The target is ribosomal RNA large subunit methyltransferase H from Verrucomicrobiota.

Target sequence: MATKIIAVGKMKCAELKSLCAEYAKRLSRYGGVEVAEVRDAGAEAEADAILAKLANFKGRVYAMSEEGILMGSREFSRALEADLQRGGSAFAIGGPYGLSDRVRARADVVMSMSPMTFTHEFARAVLLEQIYRAKTISANAGYHH

Starting minibinder sequence: SVRGLLRIFIEEAERIKRRHPDASRELRARFLIYYMMFVADPELSPFELTPEEQRLAEEALEYLLRLFGFSREEFDRLYEEEAKDRRAGR

Computed backbone of the complex, before any changes:
């Protein structure tokens, strides 16, 4: 898989789950995406679970936070292309109270999709669309000669 | 369902208005752009809307625009600039 997402908590909203599934399906043409859910079980248990899923991951790790850096779509596209040559990309999304400092410390980048916090279920849908956008930009760059 | 997605977007917009009354114009515009891309834009949305659903999506857009303080003309300009590359890549 070119892309891994590790998200705290279950998708409770069927409509957002369906939306996320659609973008995951679209990403199958661009190396695919693996979404792993970890239990919403408090900061230490969440960090343990996230870090365990990253233990053998060799690519770039992004911790999602409203306080992180903002990337434009073209910058993000270039980052994901570079990541493919180094083992791919992994994104960690926290629950309602965000990611622990242990997860942020493991990350190579602390990144934001917006200056204001969306709910964590909504943010997962947004992230999947942004990854899809970045992948389509890369694919279209091959057509511009 | 499309009705369920409309409810979710309206609820999220109302939550943003209540909890982040200082939310920037850029954030409010970005939220509306996601509404279009996920639901209301027939070229970008993953869902095909029935004629009734299209009417409901338009009514929802008008409400969201009023809630966030955008004219339709102003938003249409912002949205087309954001969407153009996405349409080309689809």
């Amino acid at each position: 898989m070119a892309t891994k997402i590790i998200a705290v908590g279950k998708m409770k909203c069927a409509e957002l789950k369906s939306l996320c599934a659609e973008y995951a399906k679209r990403l199958s043409r661009y190396g695919g995406v693996e979404v792993a859910e970890v239990r919403d079980a408090g900061a230490e248990a969440e960090a343990d679970a996230i870090l365990a899923k990253l233990a053998n991951f060799k690519g770039r790790v992004y911790a999602m936070s409203e306080e992180g850096i903002l990337m434009g779509s073209r910058e993000f596209s270039r980052a994901l292309e570079a990541d493919l040559q180094r083992g791919g990309s992994a994104f960690a999304i926290g629950g309602p109270y965000g990611l622990s400092d242990r997860v942020r410390a493991r990350a190579d980048v602390v990144m934001s999709m917006s200056p204001m916090t969306f709910t964590h279920e909504f943010a997962r849908a947004v992230l999947l669309e942004q990854i899809y956008r970045a992948k389509t930009i890369s694919a279209n760059a091959g057509y511009h000669h | 369902s499309v009705r369920g997605l409309l409810r979710i977007f309206i609820e999220e917009a109302e939550r943003i208005k209540r909890r982040h009354p200082d939310a920037s114009r850029e954030l409010r515009a970005r939220f509306l752009i996601y509404y279009m891309m996920f639901v209301a834009d027939p070229e970008l949305s993953p869902f095909e809307l029935t004629p009734e659903e299209q009417r409901l999506a338009e009514e929802a857009l008008e409400y969201l625009l009023r809630l966030f303080g955008f004219s339709r003309e102003e938003f249409d300009r912002l949205y087309e600039e954001e969407a153009k590359d996405r349409r080309a890549g689809r």

Every structure described here, and every gain, loss or lack of change in binding, is a computational estimate rather than a measurement.

## Lysine at 12

What happens on mutating the binder's glutamate 12 to lysine, given that Glu12, in the first helix, hydrogen-bonds to the backbone of target Thr119?

Predicted binding is weaker. Lys12 only grazes target Thr117, Phe118 and Thr119, and binder Arg15 and Ile16 lose contacts with the same loop. A long, positive side chain probably fits poorly here.

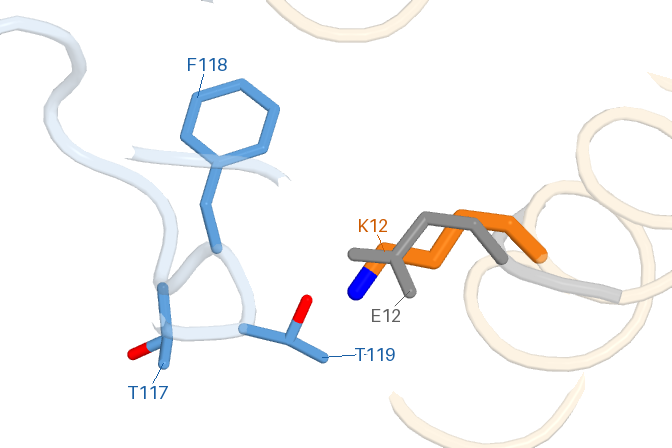
Glutamate 12 (gray) to lysine (orange), with target Thr117, Phe118 and Thr119 in blue. Here and below, any dashes link polar atoms that lie close in one sampled model; the text follows the consensus of the predictions, so the two can differ.

## Phenylalanine at 34

In the binder's second helix, Tyr34 lies against target Phe118 and Val126 and hydrogen-bonds to Gln130. What comes of changing tyrosine 34 to phenylalanine?

Removing the hydroxyl makes predicted binding weaker. The ring touches target Val126 and Gln130, but the hydrogen bond and the Phe118 contact are gone. This trial cannot show whether either loss is the cause.

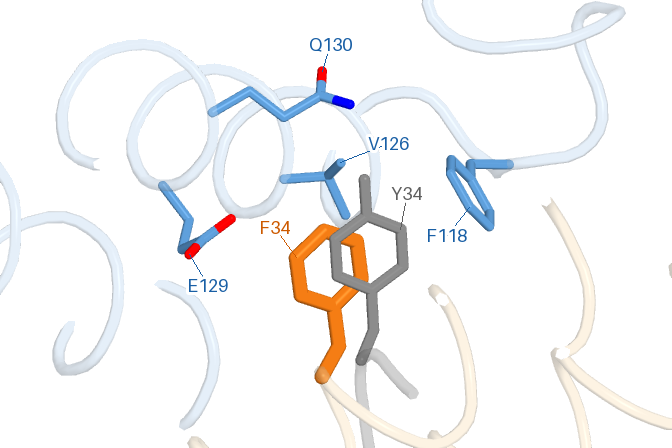
Tyrosine 34 to phenylalanine, beside target Phe118, Val126 and Gln130.

## Isoleucine at 34

How does tyrosine 34 to isoleucine fare, replacing the same ring beside target Phe118, Val126 and Gln130?

Predicted binding is about the same, so the starting sequence remains the working design. Ile34 touches only target Val126. It gives up the hydrogen bond and Phe118 too, so the contacts do not explain why phenylalanine does worse.

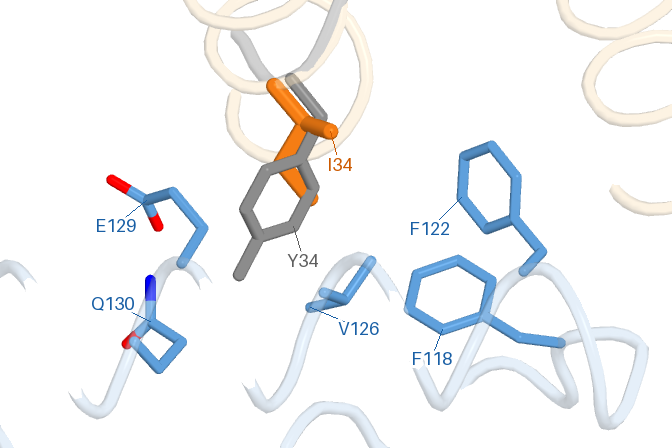
Tyrosine 34 to isoleucine, near target Phe118, Val126 and Gln130.

## Aspartate at 27

Binder Leu27, also in the second helix, rests on target Met116. What does leucine 27 to aspartate do?

It gives stronger predicted binding and enters the working design. Asp27 keeps target Met116 and adds Pro115. No salt bridge appears, so the shorter side chain may simply let this target loop settle closer.

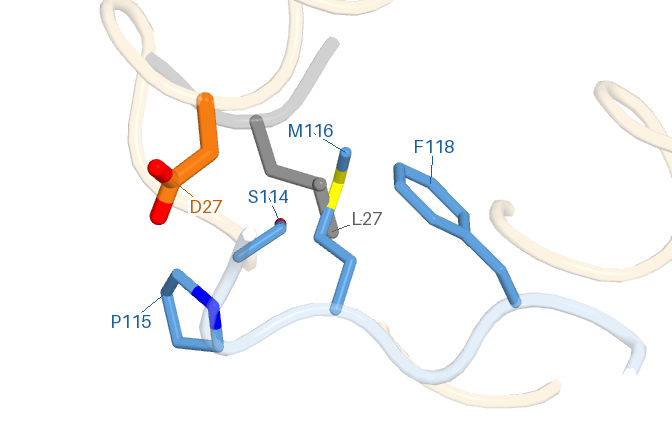
Leucine 27 to aspartate, with target Pro115 and Met116.

## Tyrosine at 16

With Asp27 in place, Ile16 in the binder's first helix contacts target Met116 and Phe118. What follows from isoleucine 16 to tyrosine?

Weaker predicted binding follows. Tyr16 retains only Phe118, and binder His20 loses its hydrogen bonds to target Thr117. The large ring may disturb the fit of the loop.

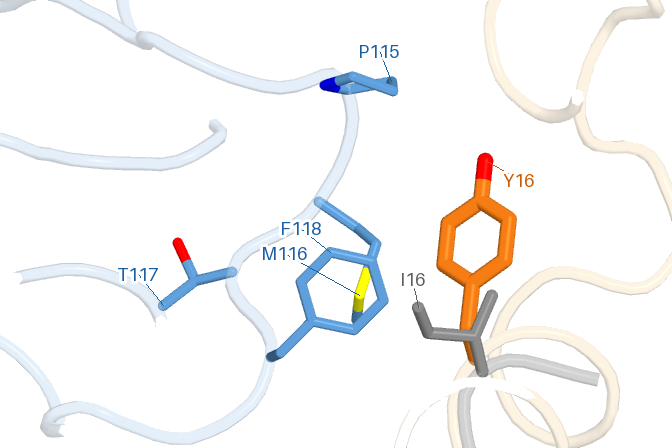
Isoleucine 16 to tyrosine, beside target Met116, Thr117 and Phe118.

## Arginine at 12

Binder Glu12 now hydrogen-bonds to both the backbone and side chain of target Thr119 and touches Phe122. What is the effect of glutamate 12 to arginine?

Binding is predicted to be weaker. Arg12 still touches both residues but forms neither hydrogen bond, and binder Arg15 and His20 lose loop contacts. As with lysine, a long, positive side chain seems to unsettle its neighbors.

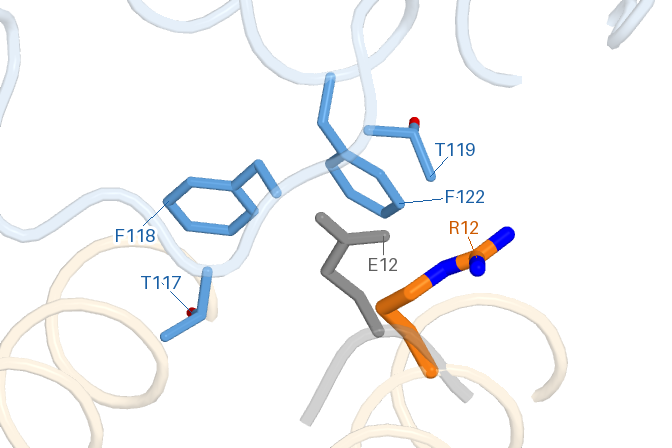
Glutamate 12 to arginine, with target Thr119 and Phe122.

## Glutamate at 16

What about isoleucine 16 to glutamate, at the binder's contact with target Met116 and Phe118?

Predicted binding comes out weaker. Glu16 keeps Met116 and hydrogen-bonds to the backbone of target Thr117, but loses Phe118, while binder His20 loses its own bond to that backbone. The new polar contact apparently does not make up for these losses.

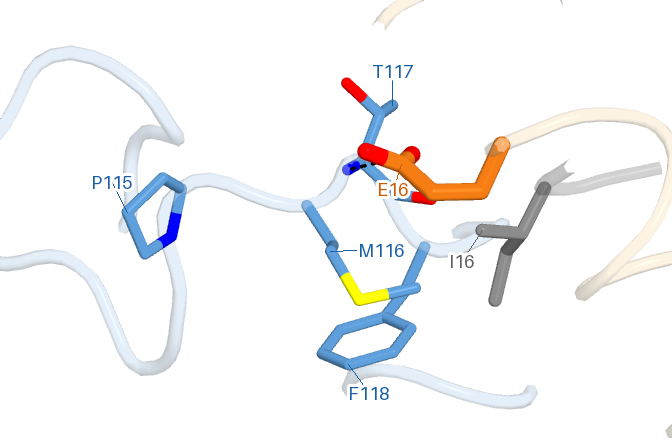
Isoleucine 16 to glutamate, near target Met116, Thr117 and Phe118.

## Lysine at 44

Leu44, in a binder loop, only brushes target Tyr23 and Arg26. Does leucine 44 to lysine make a difference?

Predicted binding hardly moves, and leucine stays. Lys44 skims target Arg26, while target Arg133 switches its salt bridge from binder Asp85 to Glu82. This side chain is probably too peripheral to matter much.

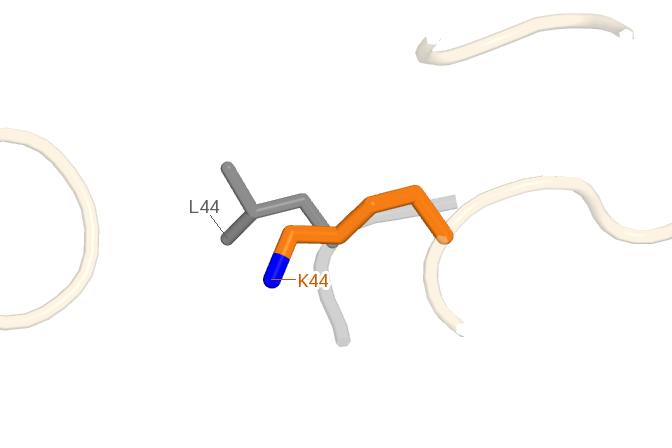
Leucine 44 to lysine, with no target residue close enough to draw.

## Proline at 86

Arg86, in the binder's fourth helix, forms a salt bridge with target Glu129 but lies against the similarly charged Arg133. How does arginine 86 to proline turn out?

Predicted binding holds level, and the mutation is not kept. Pro86 scarcely reaches target Arg133, which loses its salt bridge to binder Asp85. The lost attractions and the relieved repulsion may roughly cancel.

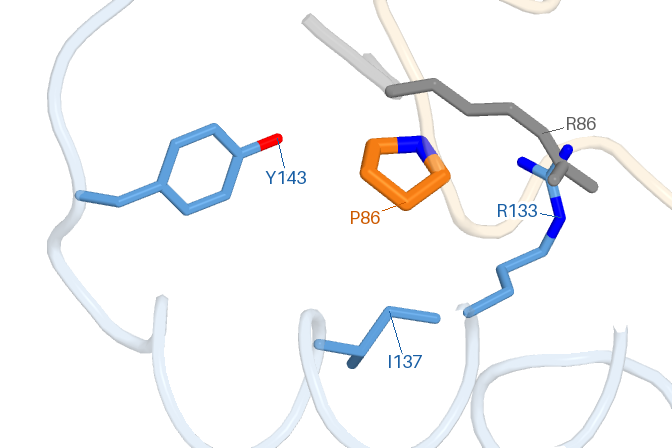
Arginine 86 to proline, the old binder overlaid on the new pose, with target Arg133, Ile137 and Tyr143.

## Phenylalanine at 4

Gly4, early in the binder's first helix, makes marginal contact with target Glu15. What does glycine 4 to phenylalanine bring?

There is no appreciable change in predicted binding, so glycine remains. Phe4 leans on target Glu15, but a charged residue is likely an unrewarding partner for a hydrophobic ring.

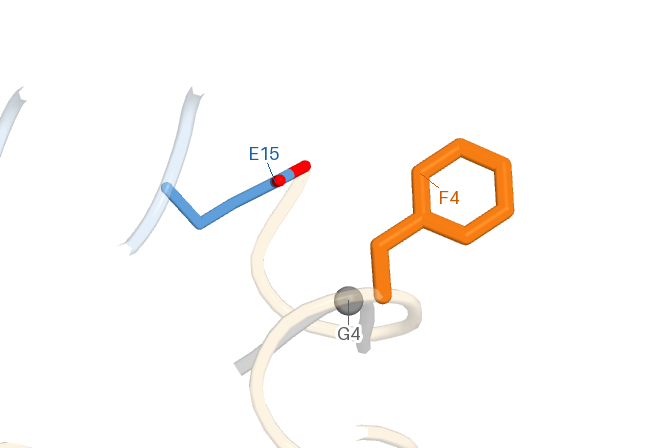
Glycine 4 to phenylalanine, next to target Glu15.

## Threonine at 16

Isoleucine 16 to threonine keeps a branched side chain where the binder meets target Met116 and Phe118. What is the result?

The result is weaker predicted binding. Thr16 holds only Met116, and binder Glu12, Arg15 and His20 each lose a loop contact. Tyrosine, glutamate and threonine all fall short, suggesting that isoleucine has the size and hydrophobicity to span both target residues.

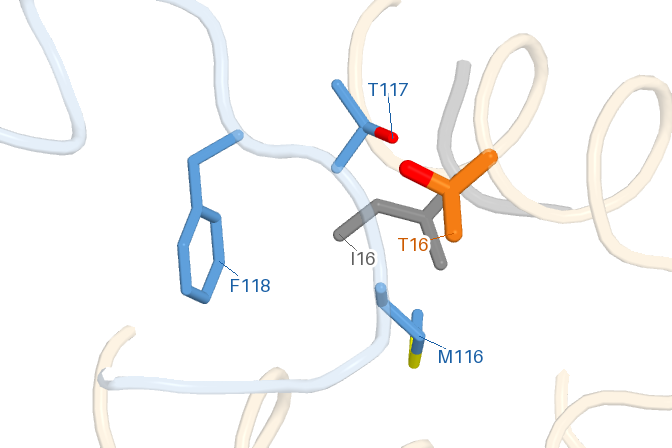
Isoleucine 16 to threonine, with target Met116, Thr117 and Phe118.

## Valine at 86

Binder Arg86 still pairs with target Glu129 while crowding the positive Arg133. What happens with arginine 86 to valine?

Predicted binding is stronger, and Val86 joins Asp27 in the working design. It nestles against target Arg133 and Thr136. Elsewhere, binder Phe31 reaches target Phe118 and binder Tyr34 bonds to the backbone of target Met113, though some contacts with target Thr117 and Thr119 lapse. Proline also removes the charge, without benefit, so valine's packing or its better compatibility with a helix probably contributes.

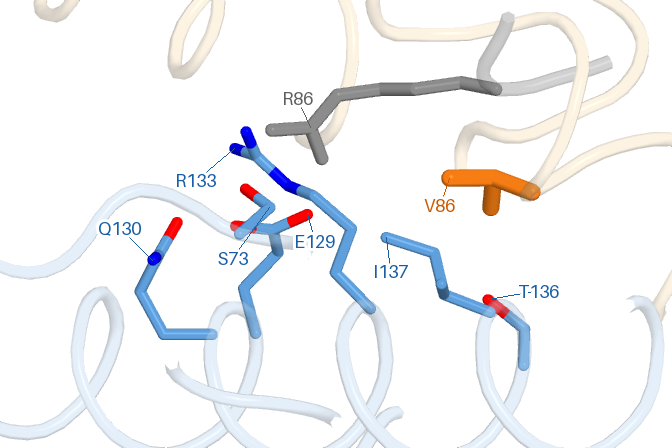
Arginine 86 to valine, among target Glu129, Arg133 and Thr136.

## Methionine at 38

Phe38, in the binder's second helix, sits among target Leu19, Tyr23, Phe122, Ala125, Val126 and Glu129. How does phenylalanine 38 to methionine compare?

This mutation makes predicted binding stronger and is carried forward. Met38 keeps all those partners except Phe122. A flexible hydrophobic chain may fit between these target helices more comfortably than a rigid ring.

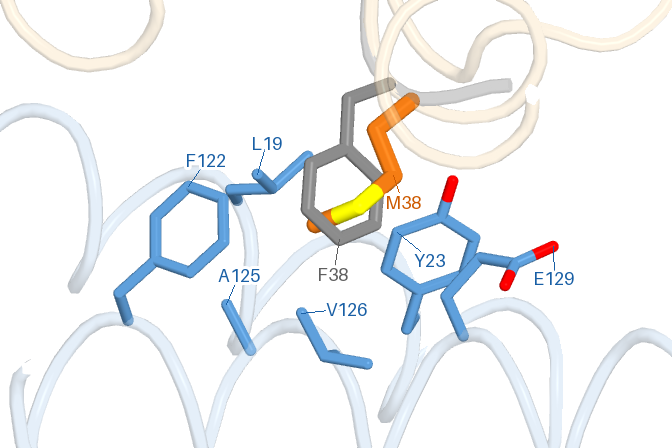
Phenylalanine 38 to methionine, with target Leu19, Tyr23, Phe122 and Val126.

## Proline at 87

Arg87, at the end of the binder's fourth helix, just grazes target Asn140. What does arginine 87 to proline change?

Predicted binding stays much the same, and arginine is retained. Pro87 meets target Thr136, Ile137 and Asn140, but binder Met37 and Met38 lose contacts with target Tyr23, which may offset the gain.

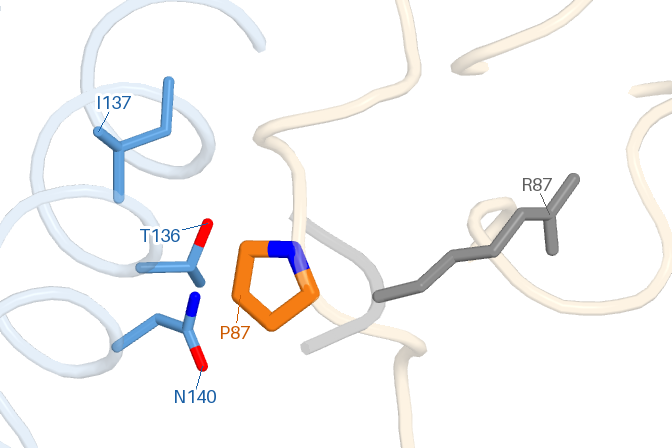
Arginine 87 to proline, beside target Thr136, Ile137 and Asn140.

## Leucine at 12

Where binder Glu12 hydrogen-bonds to target Thr119 and touches Phe122, what comes of glutamate 12 to leucine?

Predicted binding is essentially unchanged, and Glu12 stays. Leu12 lies against target Phe118 and Phe122, so hydrophobic packing seems able to replace the hydrogen bonds. That points to charge or length as the likely trouble with lysine and arginine.

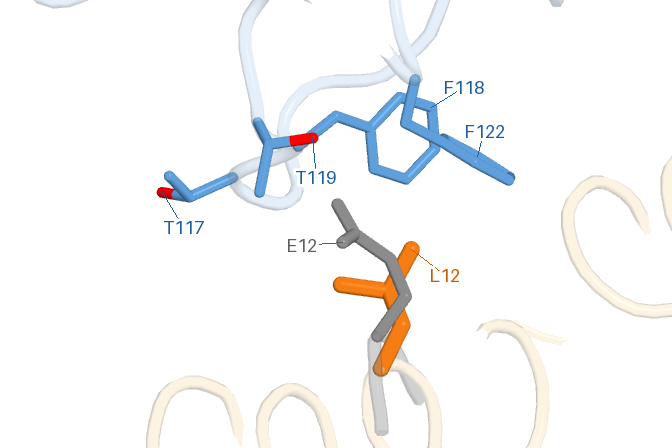
Glutamate 12 to leucine, near target Phe118, Thr119 and Phe122.

## Histidine at 30

From the binder's second helix, Arg30 reaches target Leu70. Does arginine 30 to histidine shift the prediction?

Predicted binding is similar, and the mutation is set aside. His30 has no consistent target partner, suggesting that the Leu70 contact contributes little.

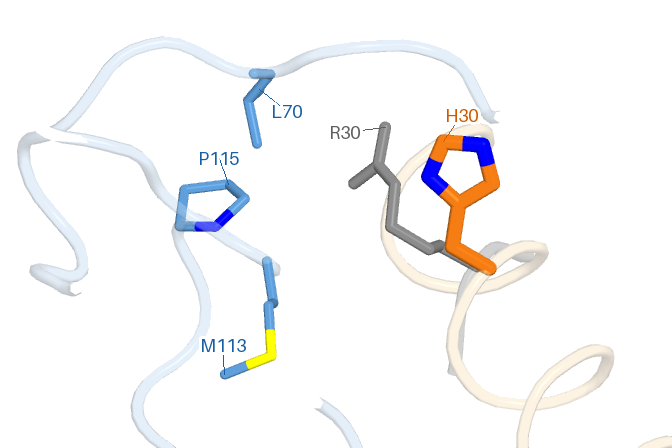
Arginine 30 to histidine, with target Leu70, Met113 and Pro115.

## Glutamine at 45

Ser45, in a binder loop, hydrogen-bonds through its backbone to target Arg26. How does serine 45 to glutamine fare?

It leaves predicted binding about where it is, so serine stays. Gln45 only brushes Arg26, and the lost bond appears dispensable.

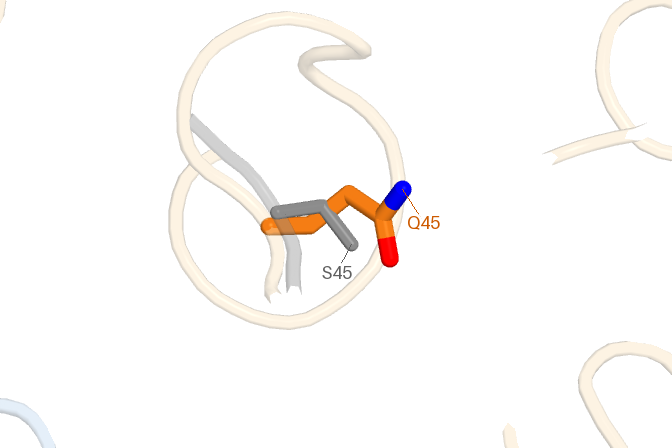
Serine 45 to glutamine, with no target residue near enough to show.

## The resulting design

Which variant ranks highest?

It combines leucine 27 to aspartate, arginine 86 to valine and phenylalanine 38 to methionine. Its predicted binding is far stronger than that of the start, and its interface is modelled with confidence.

Final sequence: SVRGLLRIFIEEAERIKRRHPDASREDRARFLIYYMMMVADPELSPFELTPEEQRLAEEALEYLLRLFGFSREEFDRLYEEEAKDVRAGR

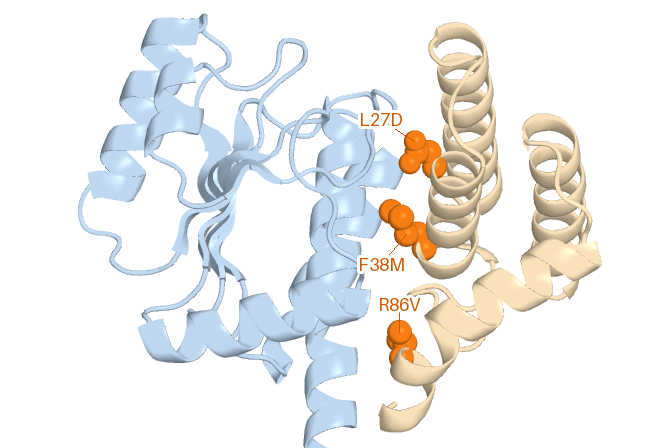
The final complex, with the target pale blue, the binder pale orange and the mutated side chains as orange spheres.

## What the predictions favor

What does this target want from a binder?

Along the target loop from Pro115 to Thr119, the predictions favor a close fit: aspartate over leucine at binder position 27, hydrophobic isoleucine at 16, and either hydrogen-bonding glutamate or nonpolar leucine at 12. Against the target helices, they favor flexible methionine at 38, tyrosine or isoleucine at 34, and compact, uncharged valine at 86 beside target Arg133.

They disfavor long, positive side chains at binder position 12, bulky or polar ones at 16, and phenylalanine at 34. The mutations tried at 4, 30, 44, 45 and 87 make little difference to predicted binding, even where they add contacts.